Reading an antibody interface with nuclear transport factor 2

A lysine projects from a strand of the target, nuclear transport factor 2 of Dictyostelium discoideum, and the starting antibody Fv surrounds it with tryptophans and aspartates. The site continues along that strand and onto a neighbouring helix.

Target sequence: MQSVDPQVVGVGKQFVEHYYGIFDSNRAGLTQIYQQQTTLTWEGKFLSGADAIVKHIVELPFQQTNRKINSIDCQQTYQPGIMITVTGTLIIDGEAKNQLKFVQVFNLASNNGSFLLINDFFRLVLD

Starting Fv: VH: EVQLVQSGAEVKKPGESLKISCKASGYNFTNHWINWVRQMPGKGLEWMGRIWPADSDTNYAGKFKDQVTISADKSISTAYLQWSSLKASDTAMYYCARHYEESWGQFDYWGQGTLVTVSS VL: DIQMTQSPSSLSASVGDRVTITCRASQDIRNYLNWYQQKPGKAPKLLIWWASYLQTGVPSRFSGSGSGTDFTFTISSLQPEDIATYYCQQYKNLPYTFGQGTKVEIK

Predicted structure:
């Protein structure tokens, strides 16, 4: 078969829209997404657990973020779950001249008919 | 629930200006593109252009560039399509539609349409 | 600009018939193709994206296939509520472009 299951892609895209909707409106609300078992690598810094991850994100030197999502790619994983790769452009504090390309990878694990965020990788893409 | 609610029908004369609106609710307005699509009477759909409301980044189809202005007011979650001087050939139904991914122009929610009639 | 050509322009079919609409792009668009349904007096509704992926809530009798330049939209068993005009739309490059539409009627 040469296609990804549409349900996998639908779930993955809904997760991304939800995640960035919270991040770009009120980052503290990400406590509802990050779990105790979640790990985040943010620009090379490794963080484990919801409290550490959300603290790091809330304390980032940004007042406001917006982002243009370029692409979202989703695949089912064998654990099972969903691997999601996101590319886009981040605008910090409304300064359009400071557009930063980024990539983020989310790994969602299947859990009792729902999905939990397990792994998260964020990287700015420098030229 | 995601909604795009457009302003009401307009009857205008050639040479008049017009600004129609598309008010969004139920989602983060500044993280989605708003597109404008024209449908002339009895004809198909034509993409006119789009805007990313956070910074007003806009793209126009060539035939509509310099013919219309697309804008947004993010404080009231509203996008606009504007003519400085209408022509009879502007008589059409105009839709707004959103999409999330810049490289994925899949329009998942549409406004109800605004009928613009331009006649002398 | 990428031109999208739909065929046929219109068709009539009986309830229960298999309906097939084709869409051809003037250049390779890989799978960057959507299908929309537009009922009279209504806004278009997204049915299929990425050439073959069914939008949430769309009945399984609708399907899409193809890649590159040649695409097919199928209604496996036409229902009365499927009377509409159907449009393909490419999103590989700006400007986004639509096919001219295919009007589907019950005979």
């Amino acid at each position: 078969m040469q296609s990804v299951d549409p349900q996998v892609v639908g779930v993955g895209k809904q997760f991304v829209e939800h995640y960035y909707g919270i991040f770009d409106s009120n980052r503290a609300g990400l406590t509802q997404i990050y779990q105790q078992q979640t790990t985040l690598t943010w620009e090379g810094k490794f963080l484990s657990g919801a409290d550490a991850i959300v603290k790091h994100i809330v304390e980032l030197p940004f007042q406001q973020t917006n982002r243009k999502i370029n692409s979202i790619d989703c695949q089912q994983t064998y654990q099972p779950g969903i691997m999601i790769t996101v590319t886009g452009t981040l605008i910090i504090d409304g300064e359009a001249k400071n557009q930063l390309k980024f990539v983020q990878v989310f790994n969602l694990a299947s859990n009792n008919g729902s999905f939990l965020l397990i792994n998260d990788f964020f990287r700015l893409v420098l030229d | 629930e995601v909604q795009l609610v457009q302003s009401g029908a307009e009857v205008k004369k050639p040479g008049e200006s017009l600004k129609i609106s598309c008010k969004a609710s139920g989602y983060n307005f500044t993280n989605h593109w708003i597109n404008w699509v024209r449908q002339m009477p009895g004809k198909g759909l034509e993409w006119m252009g789009r805007i990313w409301p956070a910074d007003s980044d806009t793209n126009y189809a060539g035939k509509f560039k310099d013919q219309v202005t697309i804008s947004a007011d993010k404080s009231i979650s509203t996008a606009y399509l504007q003519w400085s001087s209408l022509k009879a050939s502007d008589t059409a139904m105009y839709y707004c539609a959103r999409h999330y991914e810049e490289s994925w122009g899949q329009f998942d929610y549409w406004g109800q349409g605004t009928l613009v009639t331009v006649s002398s | 600009d990428i031109q999208m050509t739909q065929s046929p322009s219109s068709l009539s079919a009986s309830v229960g018939d298999r309906v097939t609409i084709t869409c051809r792009a003037s250049q390779d668009i890989r799978n960057y193709l959507n299908w929309y349904q537009q009922k009279p007096g209504k806004a278009p509704k997204l049915l299929i994206w990425w050439a073959s992926y069914l939008q949430t809530g769309v009945p399984s009798r609708f399907s899409g296939s193809g890649s590159g330049t040649d695409f097919t939209f199928t209604i496996s068993s036409l229902q009365p509520e499927d009377i509409a005009t159907y449009y393909c739309q490419q999103y590989k490059n700006l400007p986004y472009t639509f096919g001219q539409g295919t009007k589907v009627e019950i005979k």

Binder residues carry H: for the heavy chain or L: for the light, and target residues have no prefix. Numbering is sequential along each chain. All structures and binding outcomes here come from computation, with nothing measured in the lab. Each round changes the incumbent, the best design so far.

Round 1 is H:W52E/L:W49T. H:W52 lies against N66, R67, K68 and I91, and L:W49 against V9 and K13. Would you expect these changes to destabilise the complex?

Prediction: Yes, it is likely much less stable. The binder has no reliable placement, perhaps because small polar side chains cannot replace the broad packing surfaces of tryptophan.

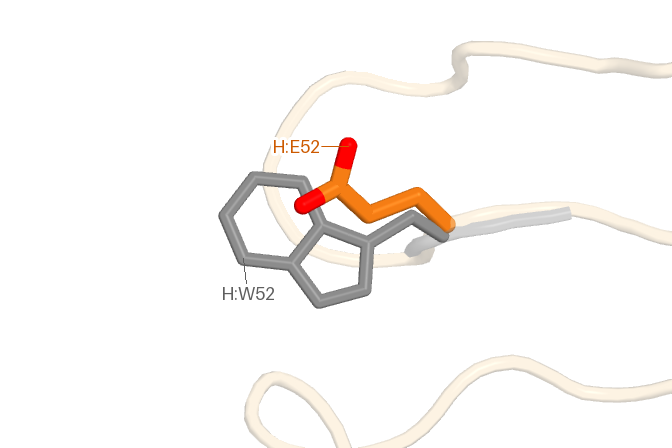
H:W52E is shown with the old binder overlaid on the new pose, old side chain gray and new orange; target residues, blue in close-ups, lie outside this view. Only one of the repeated predictions is pictured each time, with dashes for its possible hydrogen bonds; the discussion ignores those that don't recur across predictions.

Round 2 is H:N28L/H:H32K, in CDR-H1. H:N28 grazes G21 and D24, while H:H32 rests on E17 and hydrogen-bonds to it. Does this pair hurt binding?

Prediction: Yes, modelled binding suffers badly. Lysine might seem a natural partner for E17, but the pose is too uncertain to show a salt bridge or reveal which change is responsible.

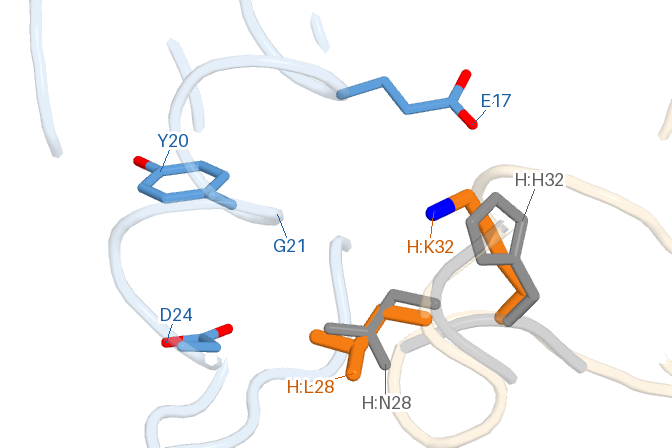
H:N28L/H:H32K is shown with target E17, Y20, G21 and D24.

Round 3 is H:H32W/H:S103M. H:H32 bonds to E17, and H:S103 to the backbone of N70. What would you expect this to do to binding strength?

Prediction: Probably weaken it greatly. No dependable pose emerges. Both replacements are bulkier and may crowd these polar contacts.

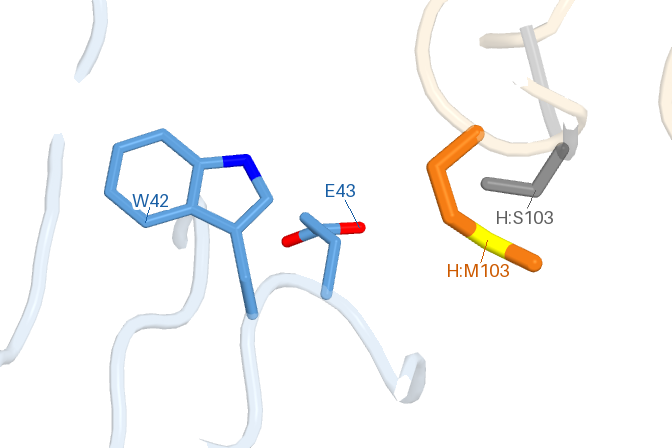
H:S103M is shown with target W42 and E43, the old binder overlaid on the new pose.

Round 4 is H:H32Y/H:W52Y. The histidine meets E17, and the tryptophan covers N66, R67, K68 and I91. Should you prioritize this variant?

Prediction: Yes, expected binding rises, and it becomes the incumbent. H:Y32 keeps both the packing and the hydrogen bond with E17. H:Y52 still touches K68 and I91 and now hydrogen-bonds to the backbone of R67 and K68. Nearby, H:N31 gains a bond to N66, and H:D55 to Q99. A ring tipped with a hydroxyl plausibly suits exposed strand backbone, though neither change is tested alone.

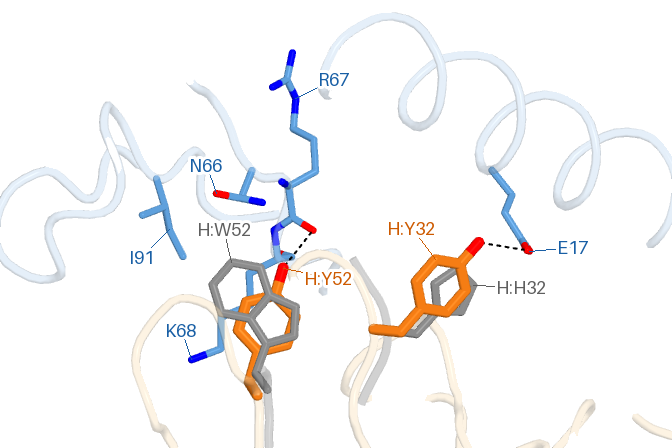
H:H32Y/H:W52Y is shown with target E17, N66, R67, K68 and I91.

Round 5 is H:A54S/H:D55Q, in CDR-H2. H:A54 touches N66, while H:D55 forms a salt bridge with K68, touches I91 and bonds to Q99. Would you expect a less stable complex?

Prediction: Yes, it is likely strongly destabilised. The new contacts cannot be read reliably, but losing a negative charge beside K68 may contribute.

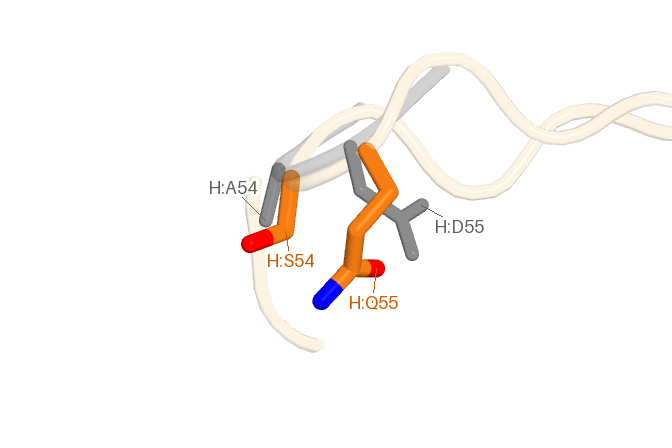
H:A54S/H:D55Q is shown with the old binder overlaid on the new pose.

Round 6 is H:N31T/H:Y100R. H:N31 bonds to D24 and N66, and H:Y100 sits against E17, I69 and I72. Do these changes hurt binding?

Prediction: Yes, computed binding falls sharply, leaving no trustworthy pose. Arginine's charge may sit poorly against the isoleucines, and threonine may not reach asparagine's partners.

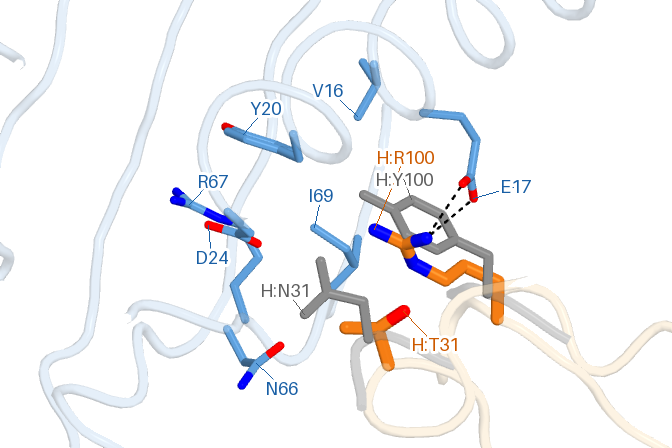
H:N31T/H:Y100R is shown with target V16, E17, Y20, D24, N66, R67 and I69.

Round 7 is H:A54G/L:W49Y. H:A54 contacts N66, and the framework residue L:W49 covers V9, G10 and K13. What, if anything, should this do to binding strength?

Prediction: Probably strengthen it, and both changes carry forward. H:G54 only brushes I91, and L:Y49 lightly touches P6, V9 and G10. H:N31 trades its bond to N66 for packing against R67. These sparser contacts do not explain the gain.

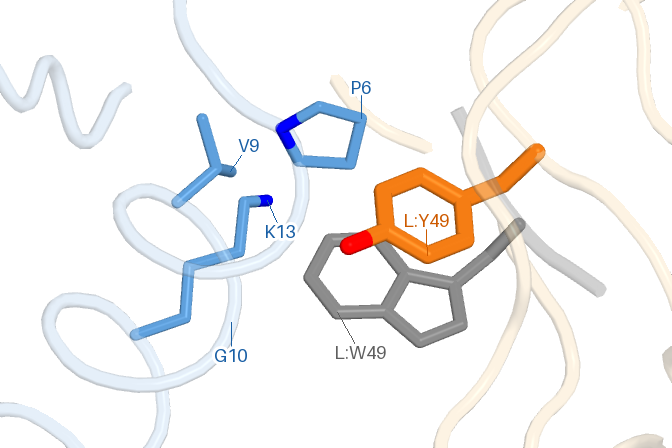
L:W49Y is shown with target P6, V9, G10 and K13.

Round 8 is H:G54A/H:E102M. H:G54 skims I91, and H:E102 shares a backbone-to-backbone hydrogen bond with I69. Should this variant be a priority to make?

Prediction: No, expected binding drops steeply, and the binder's placement is uncertain. Earlier incumbents tolerate H:A54, which casts suspicion on the methionine, although a backbone bond alone does not explain a side-chain preference.

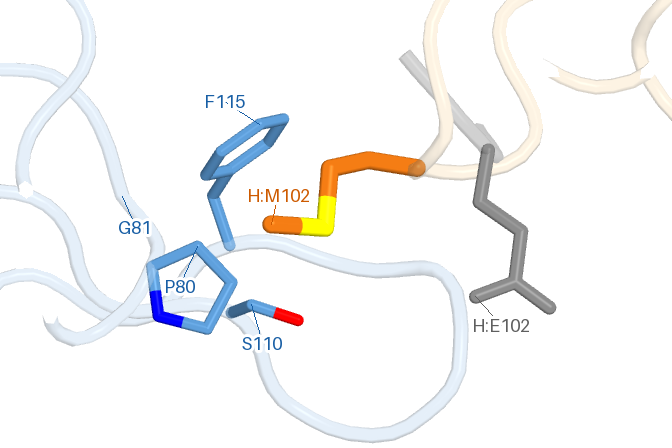
H:E102M is shown with target P80, G81, S110 and F115, the old binder overlaid on the new pose.

Round 9 is H:E101N. This CDR-H3 glutamate forms a salt bridge with K13, lies against S71 and I72, and bonds to the I72 backbone. Would you expect the change to destabilise the complex?

Prediction: Yes, probably severely. No credible pose remains. Asparagine is both neutral and shorter, so lost charge or lost reach could be the cause.

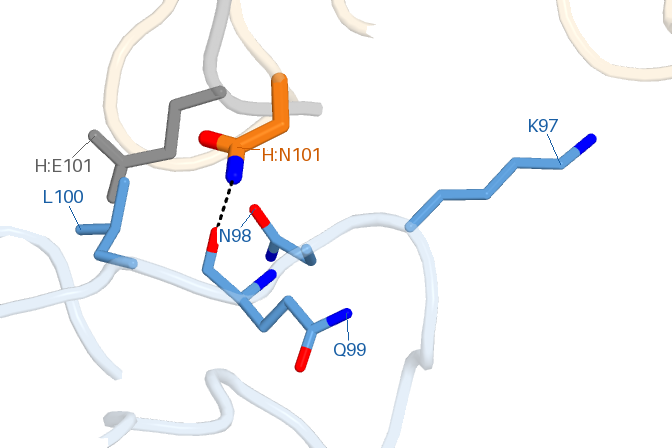
H:E101N is shown with target K97, N98, Q99 and L100, the old binder overlaid on the new pose.

Round 10 is H:D55H. The aspartate pairs with K68 and also contacts I91 and Q99. Does histidine here hurt binding?

Prediction: Yes, modelled binding is weaker. H:H55 keeps the Q99 bond and rests against I91 and A96, but the salt bridge disappears, and H:Y52 loses touch with I91. The new packing apparently cannot make up for the charge.

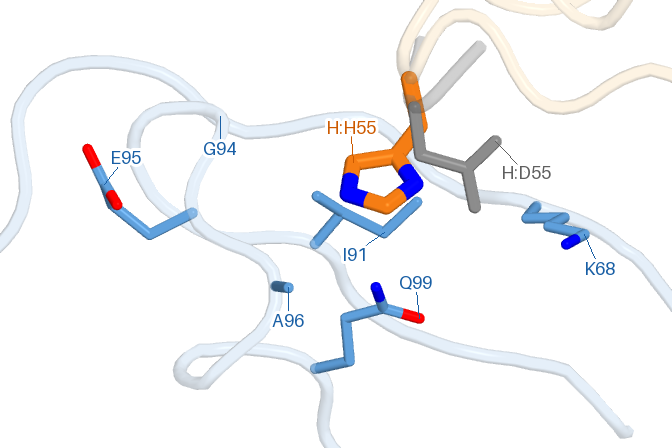
H:D55H is shown with target K68, I91, A96 and Q99.

Round 11 is H:E101D. The glutamate pairs with K13 and contacts S71 and I72. What would you expect to happen to binding strength?

Prediction: It probably rises greatly, and this variant becomes the incumbent. H:D101 keeps the K13 salt bridge and nestles against I69 and I72, giving up the bond to the I72 backbone. H:Y100 now also touches K13. Since the similarly sized asparagine fares badly, charge seems to be the requirement, with the shorter acid perhaps letting the loop fit more snugly.

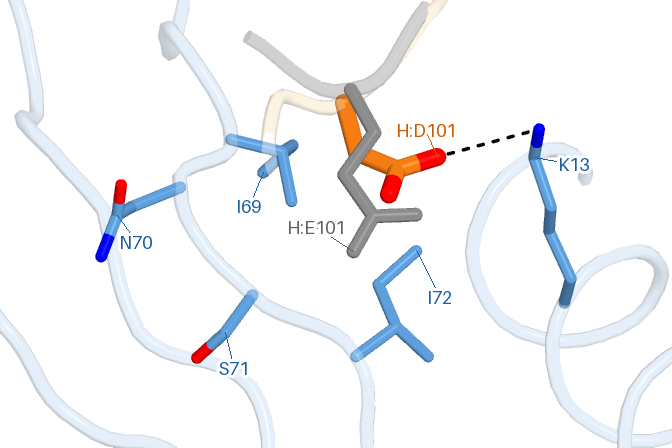
H:E101D is shown with target K13, I69, N70, S71 and I72.

Round 12 is H:Y32N/H:D101S. H:Y32 bonds to E17, while H:D101 pairs with K13 and touches I69 and I72. Should you prioritize this pair?

Prediction: No, computed binding is far weaker. H:N32 hardly reaches E17, and H:S101 retains only I69. H:W104 gains packing against K13 and I72, but this seems too little to offset the lost hydrogen bond and salt bridge.

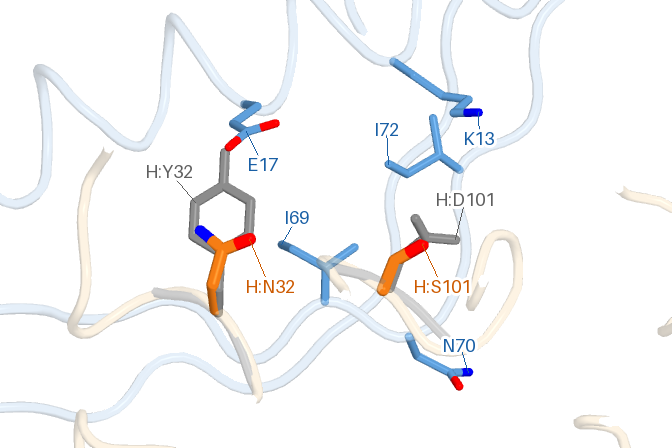
H:Y32N/H:D101S is shown with target K13, E17, I69, N70 and I72.

Round 13 is H:Y100W/H:W104Q. H:Y100 contacts K13, E17, I69 and I72, while H:W104 touches V9 and bonds to the I72 backbone. Would you expect the complex to lose stability?

Prediction: Yes, likely a great deal. H:W100 exchanges K13 for V16. H:Q104 keeps the backbone bond and leaves V9 to hydrogen-bond with K13. Meanwhile the unchanged H:D101 loses its salt bridge, an indirect cost that may explain the fall.

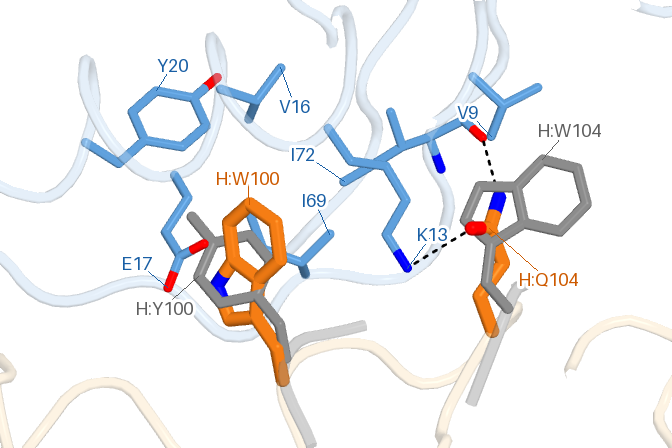
H:Y100W/H:W104Q is shown with target V9, K13, V16, E17, I69 and I72.

Round 14 is H:Y100M/L:Y49W. H:Y100 spans K13 and E17 on the helix and I69 and I72 on the strand, while L:Y49 touches V9. Does this combination hurt binding?

Prediction: Yes, expected binding declines. H:M100 keeps the other partners but misses I72, and L:W49 contacts P6 and V9. Methionine may fill the space less well than a ring, though the tryptophan could share the blame.

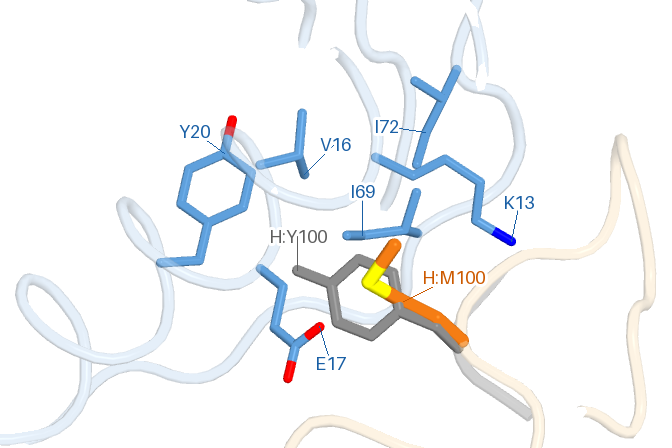
H:Y100M is shown with target K13, V16, E17, Y20, I69 and I72.

The best design overall is the incumbent from round 11, carrying H:H32Y/H:W52Y/H:A54G/H:E101D/L:W49Y. It has a confidently modelled interface and is predicted to bind far better than the start.

Final Fv: VH: EVQLVQSGAEVKKPGESLKISCKASGYNFTNYWINWVRQMPGKGLEWMGRIYPGDSDTNYAGKFKDQVTISADKSISTAYLQWSSLKASDTAMYYCARHYDESWGQFDYWGQGTLVTVSS VL: DIQMTQSPSSLSASVGDRVTITCRASQDIRNYLNWYQQKPGKAPKLLIYWASYLQTGVPSRFSGSGSGTDFTFTISSLQPEDIATYYCQQYKNLPYTFGQGTKVEIK

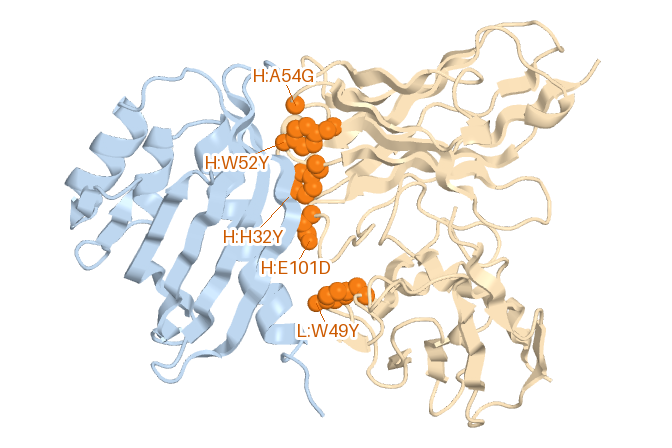
The whole final complex is shown with the target pale blue, the binder pale orange and side chains that differ from the start as orange spheres.

What does this target want from a binder? The predictions favor acids facing its lysines: aspartate at H:101 for K13, and at H:55 for K68, alongside the untested H:D57. The preferences at H:101 and H:55 are the clearest, because single changes support them.

Around those charges, the predictions favor tyrosines: at H:32 to bond with E17, at H:52 to meet the strand backbone and I91, and at H:100 to span helix and strand. H:N31 bonding to D24 and N66, H:W104 against V9, and backbone bonds from H:E102 and H:S103 extend the interface, with H:G54 and L:Y49 at its margins. These choices rest on paired changes and are less certain individually. The predictions argue against neutralising the acids, replacing the central rings with charged side chains, or reshaping CDR-H3 in ways that separate H:D101 from K13.